# A nanobody on the helices of MntR

The starting design was a 121-residue nanobody, modelled with all three CDR loops against a helical surface of its target, the bacterial transcriptional regulator MntR.

Target sequence: MQKNAVLTASQEDYLEAIYQISADKMAARAKDIANFLDVKASSVTGALRTLSSFGLVNYAPYDLITLTKEGKAVAEEIVRRHLALQEFLVSVLGVDAKEADEAACKMEHSVPKNIVDRFIQYADYVKRCPKGGITWDSGFGYYCKHGCTQEEGCSHCKDGCTNKD

Starting nanobody: QVQLQESGGGLVQAGGSLRLSCAASGTNFSKKIFGWYRQAPGKEREFVAAIFPNGFTIYADSVKGRFTISRDNAKNTVYLQMNSLKPEDTAVYYCAVALYFRRGGDEFNYWGQGTQVTVSS

The predicted pose of the binder on its target:
Amino acid sequence: MQKNAVLTASQEDYLEAIYQISADKMAARAKDIANFLDVKASSVTGALRTLSSFGLVNYAPYDLITLTKEGKAVAEEIVRRHLALQEFLVSVLGVDAKEADEAACKMEHSVPKNIVDRFIQYADYVKRCPKGGITWDSGFGYYCKHGCTQEEGCSHCKDGCTNKD
Amino acid sequence: QVQLQESGGGLVQAGGSLRLSCAASGTNFSKKIFGWYRQAPGKEREFVAAIFPNGFTIYADSVKGRFTISRDNAKNTVYLQMNSLKPEDTAVYYCAVALYFRRGGDEFNYWGQGTQVTVSS
């Protein structure tokens, strides 16, 4: 393995849990992580040992758990992906906010950074476009629920919603 | 330990505007989701607006286009700008914060005391 270890979705969830718990506390405890993730304490101990061996957490039995610099960087990227995907699902696709949060939790592990960046760019384009851009409810190239044809909706949105310095 | 203090409520005539403020302490403000809820007498508390750490905002359909949620990370303060107020907007408005936004991201953990908004016709 040339680069640092490729993390599983579960391992990324552990890093994010430690990150969020640590935002209001100086460190995380194993019980807090177990409650956050709804997993058994034995699973937490095993995951922390593995993440420690990767240089991503500082862990000792019965002690507080903190992220290393590298561990924090991973967690911050996962949070960034979550928020970007959730915003796209709600703002562009009209997904219910709770359902979008749940979907983003799963997608954040699979969608690489460069693709997340495009989700961000498109959501930003829709938000900044004077004509409002094309969304699910406005008939974005999709079969519109309201019977709007693509010609009627898409032609209006193609004009002049592009420029960003 | 987390504390939320609302202000800016009051009496206003229909068509008028108010700006609510919520000062937050005891939490890492810039990393949290904040929201506004309201409760009219005899009704259930209903969602009004939320703002995410990346600036993403969500609004209830009943206030979209009239209300704007914003945040000032330097002042640890969340705002709700309410324009084109209607008598139906009369309620106690509550500020809320979600400590963790993944598991239970639709569950706000701490609430303020509320501020009364009354819109006369």
């Amino acid at each position: 393995m040339q680069k640092n270890a490729v993390l599983t979705a579960s391992q990324e969830d552990y890093l994010e849990a430690i990150y969020q718990i640590s935002a209001d506390k100086m460190a995380a405890r194993a019980k807090d992580i177990a409650n956050f993730l709804d997993v058994k304490a034995s699973s937490v101990t095993g995951a922390l040992r593995t993440l420690s061996s990767f240089g991503l957490v500082n862990y000792a039995p019965y002690d507080l758990i903190t992220l290393t610099k590298e561990g924090k960087a991973v967690a911050e990227e996962i949070v960034r992906r979550h928020l970007a995907l959730q915003e796209f699902l709600v703002s562009v696709l009209g997904v219910d906010a709770k359902e979008a949060d749940e979907a983003a939790c799963k997608m954040e592990h699979s969608v690489p950074k460069n693709i997340v960046d495009r989700f961000i760019q498109y959501a930003d384009y829709v938000k900044r476009c004077p004509k409002g851009g094309i969304t699910w409810d406005s008939g974005f190239g999709y079969y519109c629920k309201h019977g709007c044809t693509q010609e009627e909706g898409c032609s209006h949105c193609k004009d002049g919603c592009t420029n960003k310095d | 330990q987390v504390q939320l203090q609302e202000s800016g409520g009051g009496l206003v005539q229909a068509g008028g505007s108010l700006r609510l403020s919520c000062a937050a302490s005891g939490t890492n403000f810039s990393k949290k989701i904040f929201g506004w809820y309201r409760q009219a007498p005899g009704k259930e508390r209903e969602f009004v607006a939320a703002i995410f750490p990346n600036g993403f905002t969500i609004y209830a359909d009943s206030v979209k286009g009239r209300f704007t949620i914003s945040r000032d990370n330097a002042k640890n303060t969340v705002y709700l700008q309410m324009n084109s107020l209607k008598p139906e907007d009369t309620a106690v408005y509550y500020c809320a914060v979600a400590l963790y936004f993944r598991r239970g991201g639709d569950e706000f953990n701490y609430w303020g005391q509320g501020t009364q908004v009354t819109v006369s016709s």

CDR1 gathered polar side chains around MntR's Y19 and D24, CDR2 lay along the target helix bearing L83 and E87, and CDR3 covered target Q20 and F36. Numbering is sequential along each chain and follows no antibody scheme. No candidate was made or assayed; all structures and binding effects were computed. Each candidate was compared with its parent, the best design up to that point.

## The polar contacts of CDR1 and CDR2

Relative to the starting design, T27K/N54M was predicted to bind far worse. Binder T27 had hydrogen-bonded to target D24, and binder N54 to target E87. Methionine cannot replace an amide's hydrogen bond, but no reliable pose emerged to show which mutation mattered.

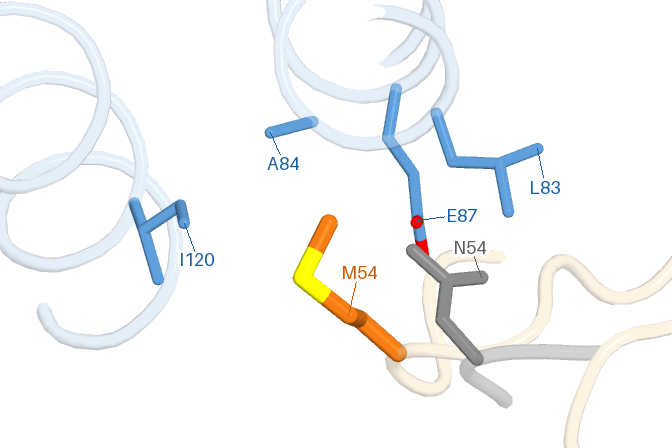
N54M near target L83, A84 and E87, with the old side chain gray, the new one orange and target residues blue. Each close-up shows one of several predicted models, with close polar atoms joined by dashes; the text follows the consensus of the predictions, so the two can differ.

K31N/N54D/F56I/Y100W greatly impaired predicted binding and left the pose uncertain. The aspartate replaced a hydrogen-bond donor beside target E87 and may have been repelled, although contacts with target Y19, V90 and F36 were also at stake.

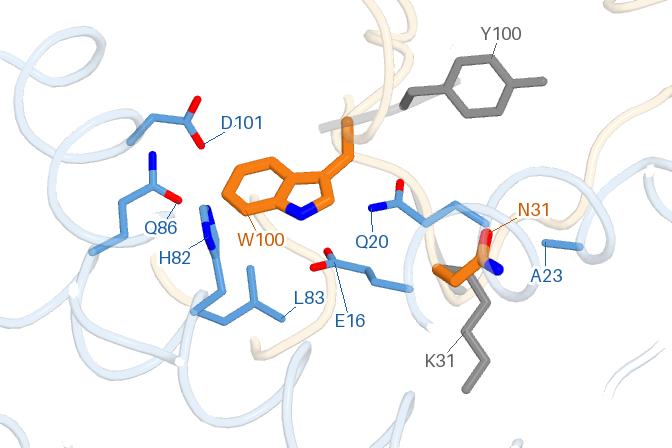
Y100W and K31N laid onto the parent's pose, with target E16, Q20 and A23.

## The aromatic contacts of CDR3 and CDR2

N28Q/F101Y registered as affinity-reducing in the prediction. Binder Q28 hydrogen-bonded to the backbone of target A23, but the earlier backbone bond to target D24 was gone. Binder Y101 kept target Q20, V79 and L83 while losing H82; its hydroxyl may have suited this partly nonpolar patch poorly.

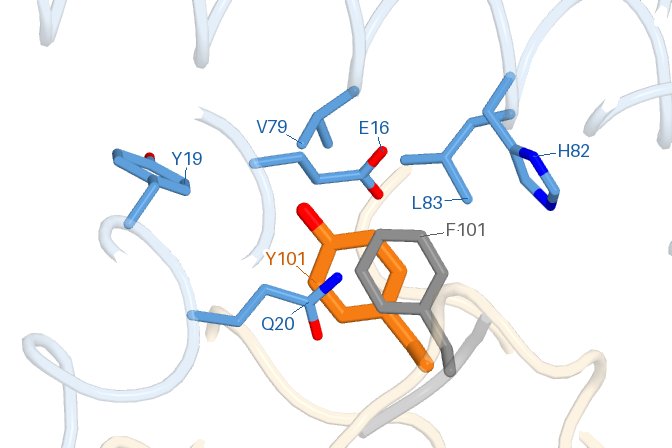
F101Y among target Q20, V79, H82 and L83.

N28R/L99Y/Y100N/R103V was a heavy loser in predicted binding and could not be placed with confidence. Binder Y100 had rested against target Q20, I21 and F36, a surface that a small amide would probably cover badly.

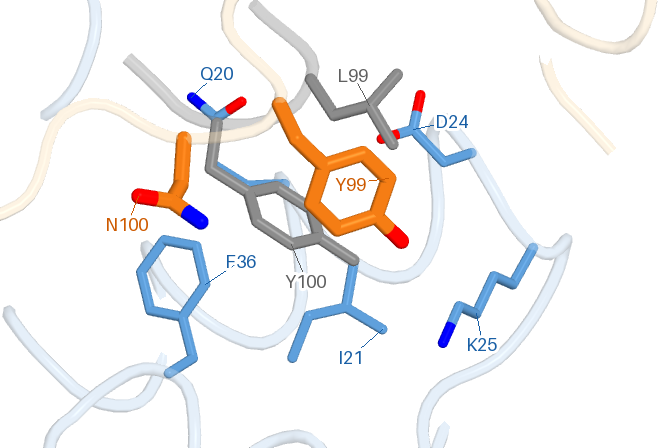
Y100N and L99Y near target Q20, I21, D24 and F36.

The candidate N28R/F52E/F56Y/I58T was computationally classed as strongly affinity-reducing, with no dependable pose. Binder F52 had lain against target Q86, and binder I58 against target A97. Making both polar plausibly weakened that packing.

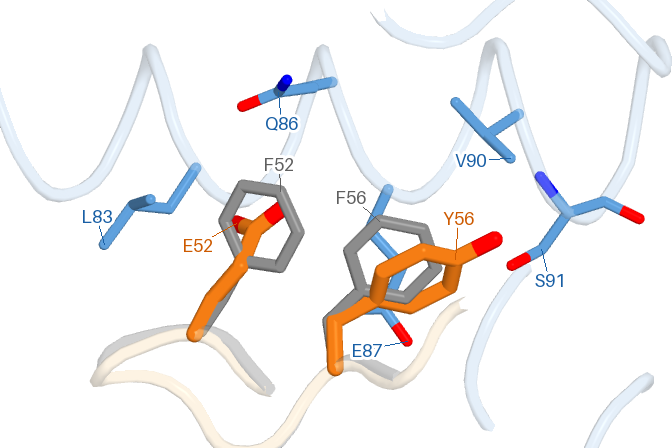
F56Y and F52E laid onto the parent's pose, beside target Q86, E87 and V90.

## The flanks of the site

Bearing K31R/I58L, the binder was predicted to bind more strongly, and it became the parent. Binder R31 kept the hydrogen bond to target Y19 and added packing against it, as a flat guanidinium group can. Binder L58 still met target A97, while binder R102 gained contact with target H82. Neither mutation was tried alone.

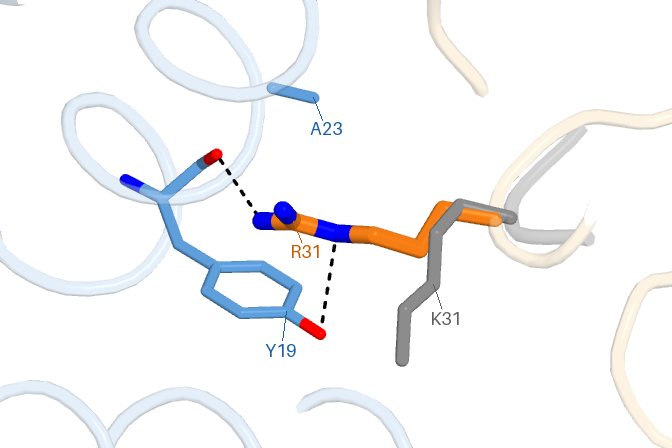
K31R beside target Y19 and A23.

Against this parent, N28T/F56R probably bound far worse. Its placement was unresolved. The binder's F56 ring had covered target E87 and V90, and arginine, despite complementing the glutamate's charge, may have been a poor partner for the valine. Binder N28's contacts with target A23 and D24 were also at risk.

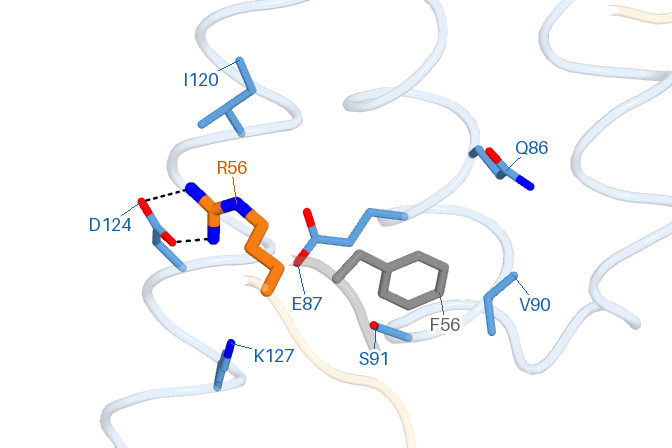
F56R near target Q86, E87, V90 and S91.

T27V/L58V/F101Y/D106N impaired modelled binding. Binder V27 lacked the hydroxyl that had bonded to target D24, and the shorter V58 no longer reached target A97. These losses apparently outweighed any benefit from removing binder D106's charge near target D101, or from new packing by binder R102. Binder Y101 kept all the phenylalanine's partners this time.

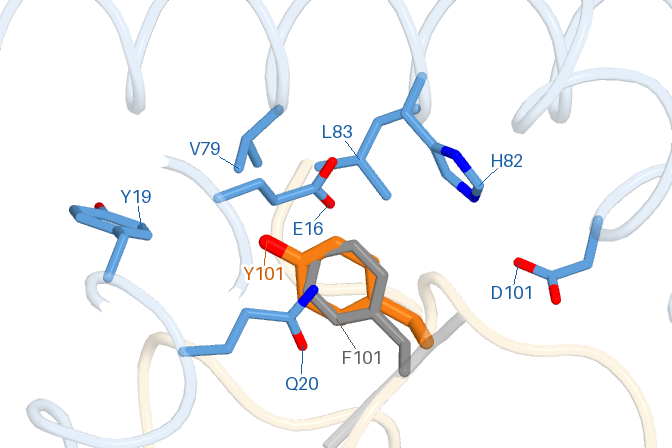
F101Y with target Y19, Q20, V79, H82 and L83.

## Around target L83 and Q86

F52N/L99I was marked as sharply affinity-reducing by the calculation and yielded no trustworthy pose. Binder L99 had only grazed target Q20 and D24, so removal of the binder's F52 ring from target Q86 was the likelier cause.

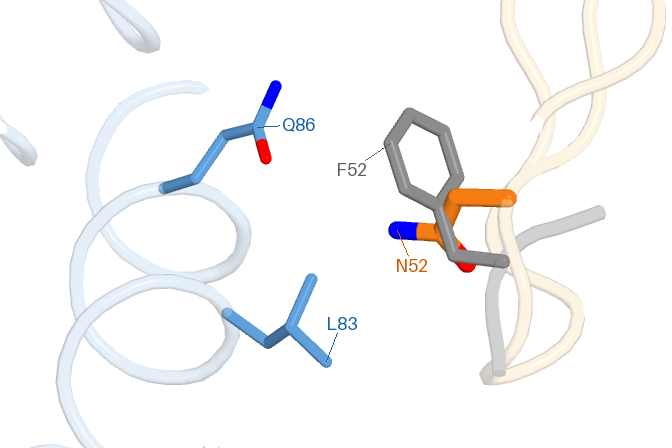
F52N beside target L83 and Q86.

F52Y/F101L came out about neutral for predicted binding, and the parent was retained. Binder Y52 preserved the ring, adding a hydrogen bond to target Q86 and contact with target L83. Binder positions 101 and 102 both lost target H82, so gains and losses may have cancelled.

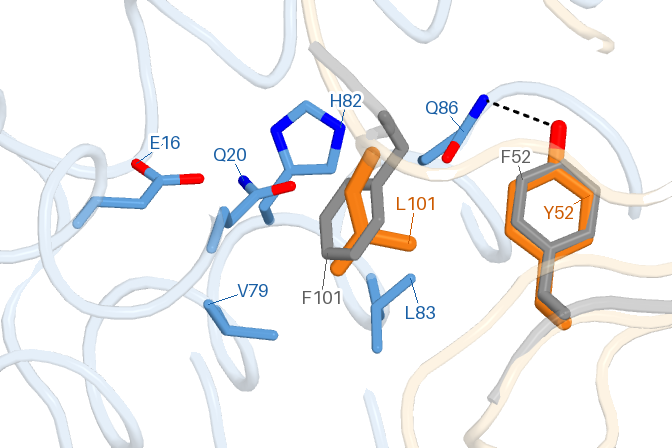
F101L and F52Y with target Q20, H82, L83 and Q86.

T27H/N28I/P53Y/F56Y fell into the strongly affinity-reducing class of predictions, without a credible pose. It replaced two binder residues bonded to target D24 and put a bulky ring where the compact binder P53 had met target L83. Lost bonds and crowding were both plausible.

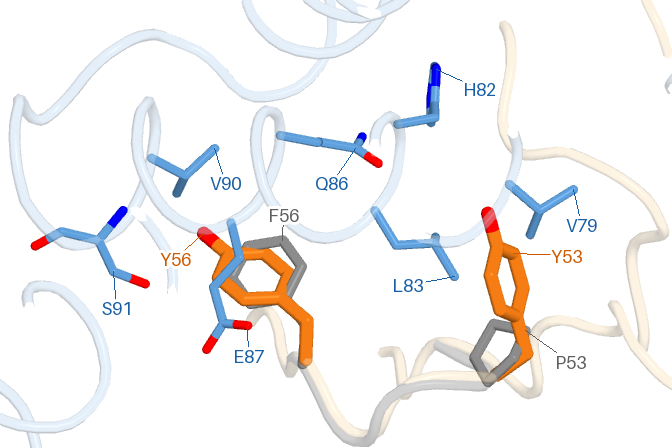
F56Y and P53Y laid onto the parent's pose, near target L83, E87 and V90.

Carrying R31Y/P53I/F56N/F101L, the binder was expected to bind much less strongly. Side chains facing target Y19, L83 and V90 changed together, and the geometry was too uncertain to separate their effects.

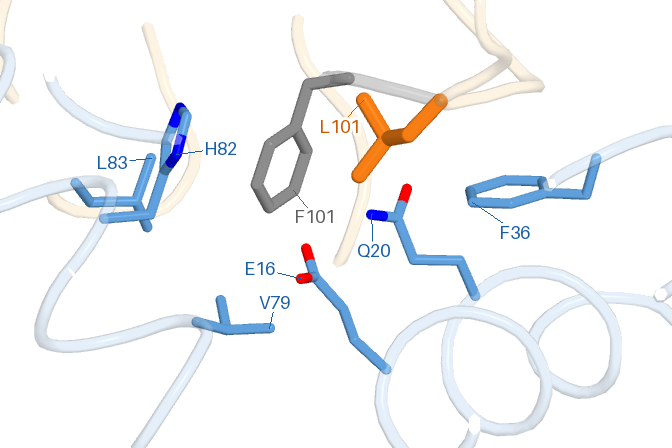
F101L laid onto the parent's pose, among target Q20, V79, H82 and L83.

Compared with the parent, P53F/N54G probably bound far worse, and its pose was unreliable. Both original residues had touched target L83. Glycine removed the amide that bonded to target E87, and gaining a glycine while losing a proline may also have loosened CDR2.

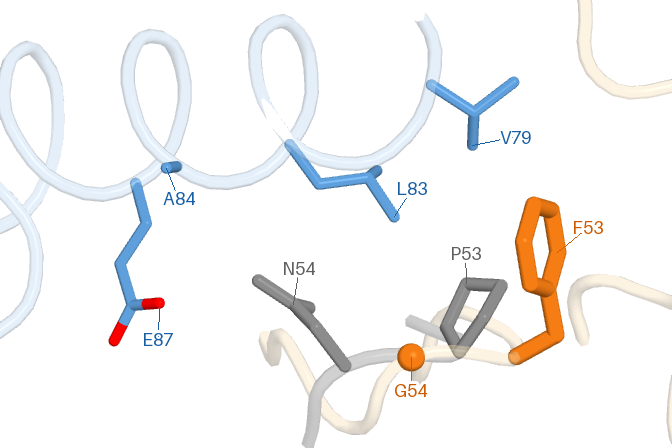
P53F and N54G near target V79, L83, A84 and E87.

## CDR3 and its surroundings

I33K/F101L improved predicted binding and was carried forward. Binder L101 kept its backbone hydrogen bond to target Q20 and its packing against target Q20 and L83, but gave up V79 and H82. Binder position 33 made no stable target contact before or after. The contacts did not explain the gain.

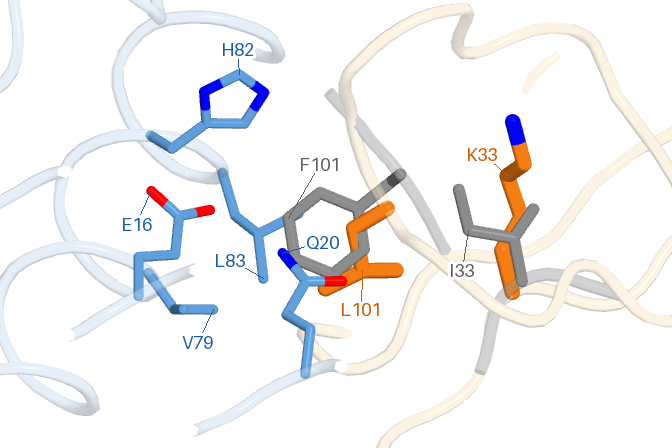
F101L and I33K with target E16, Q20, V79, H82 and L83.

R103K/G105T was computed to be roughly affinity-neutral and was not kept. Binder R103 had formed a salt bridge with target D13 in this parent, whereas lysine only brushed target D101. Binder T105 lost the glycine's faint contact with that same residue. Neither original contact appeared essential.

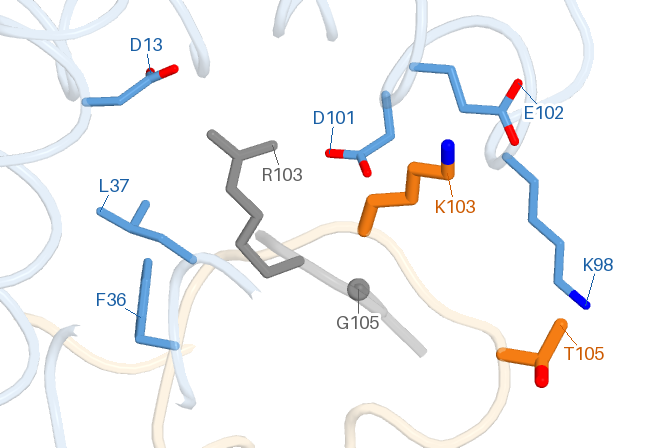
R103K and G105T near target D13, F36 and D101.

F52Y/T57A/R102G/N109D was a winner in predicted binding and became the parent. Binder Y52 again added a hydrogen bond to target Q86. Binder R102, initially salt-bridged to target D13, E16 and E108, had only marginal contacts by then, so glycine sacrificed little. Binder positions 57 and 109 had no steady target contact in either form. The new bond may have helped, but its share was not isolated.

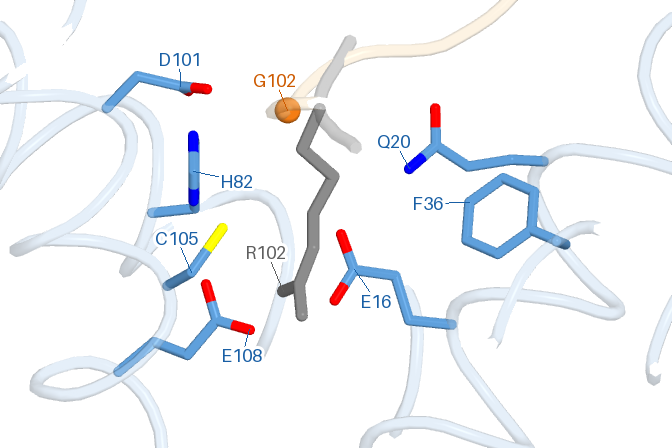
R102G among target E16, H82, D101, C105 and E108.

For T27I/Y52R/G102A/R103L, the predicted classification was strongly affinity-reducing, and the parent stood. No convincing pose was found. Losing the hydroxyls that had bonded to target D24 and Q86 seemed a likelier cause than changing the lightly engaged CDR3 positions.

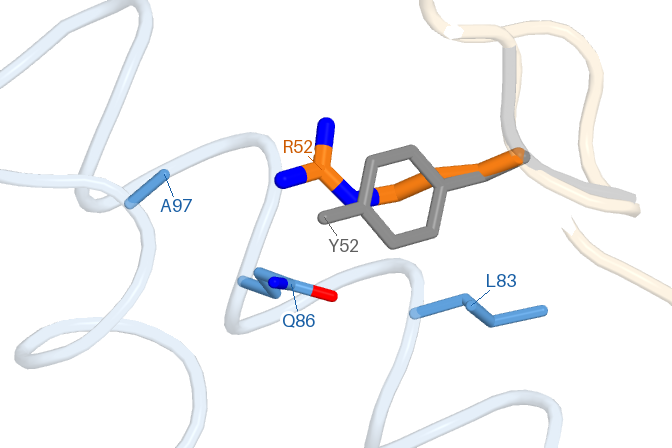
Y52R laid onto the parent's pose, with target L83, Q86 and A97.

## The whole interface

The best design carried K31R/I33K/F52Y/T57A/I58L/F101L/R102G/N109D. It was predicted to bind far better than the start, through a confidently modelled interface.

Final sequence: QVQLQESGGGLVQAGGSLRLSCAASGTNFSRKKFGWYRQAPGKEREFVAAIYPNGFALYADSVKGRFTISRDNAKNTVYLQMNSLKPEDTAVYYCAVALYLGRGGDEFDYWGQGTQVTVSS

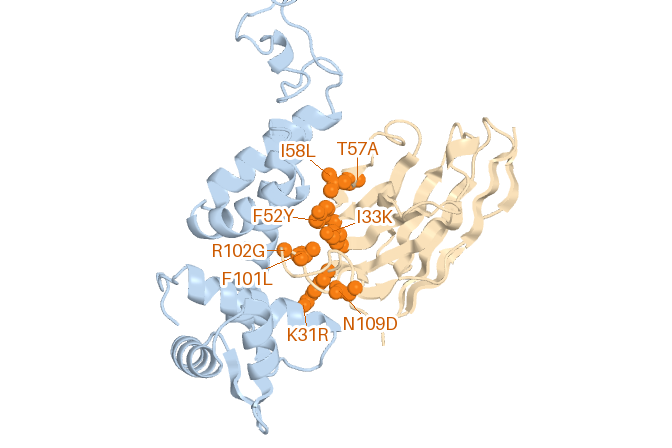
The final complex, with MntR pale blue, the nanobody pale orange and side chains that differ from the start as orange spheres.

In the binder's CDR1, the predictions favored polar T27 and N28 and cationic K32 around target D24, with R31 against target Y19. In CDR2, they favored a ring at position 52, preferably a tyrosine able to bond to target Q86. Alongside it, they favored compact P53 on target L83, the N54 amide at target E87, and hydrophobic F56 over target V90. In CDR3, aromatic Y100 covered target Q20, I21 and F36, while position 101 accepted phenylalanine or leucine against target L83, with its backbone bonded to target Q20. The arginines at binder positions 102 and 103 appeared replaceable in the later parents.

The predictions disfavored candidates that replaced binder T27, N28, P53, N54, F56 or Y100, removed the ring at 52, or put tyrosine at 101. Every candidate combined mutations, so these single-position preferences remained inferences.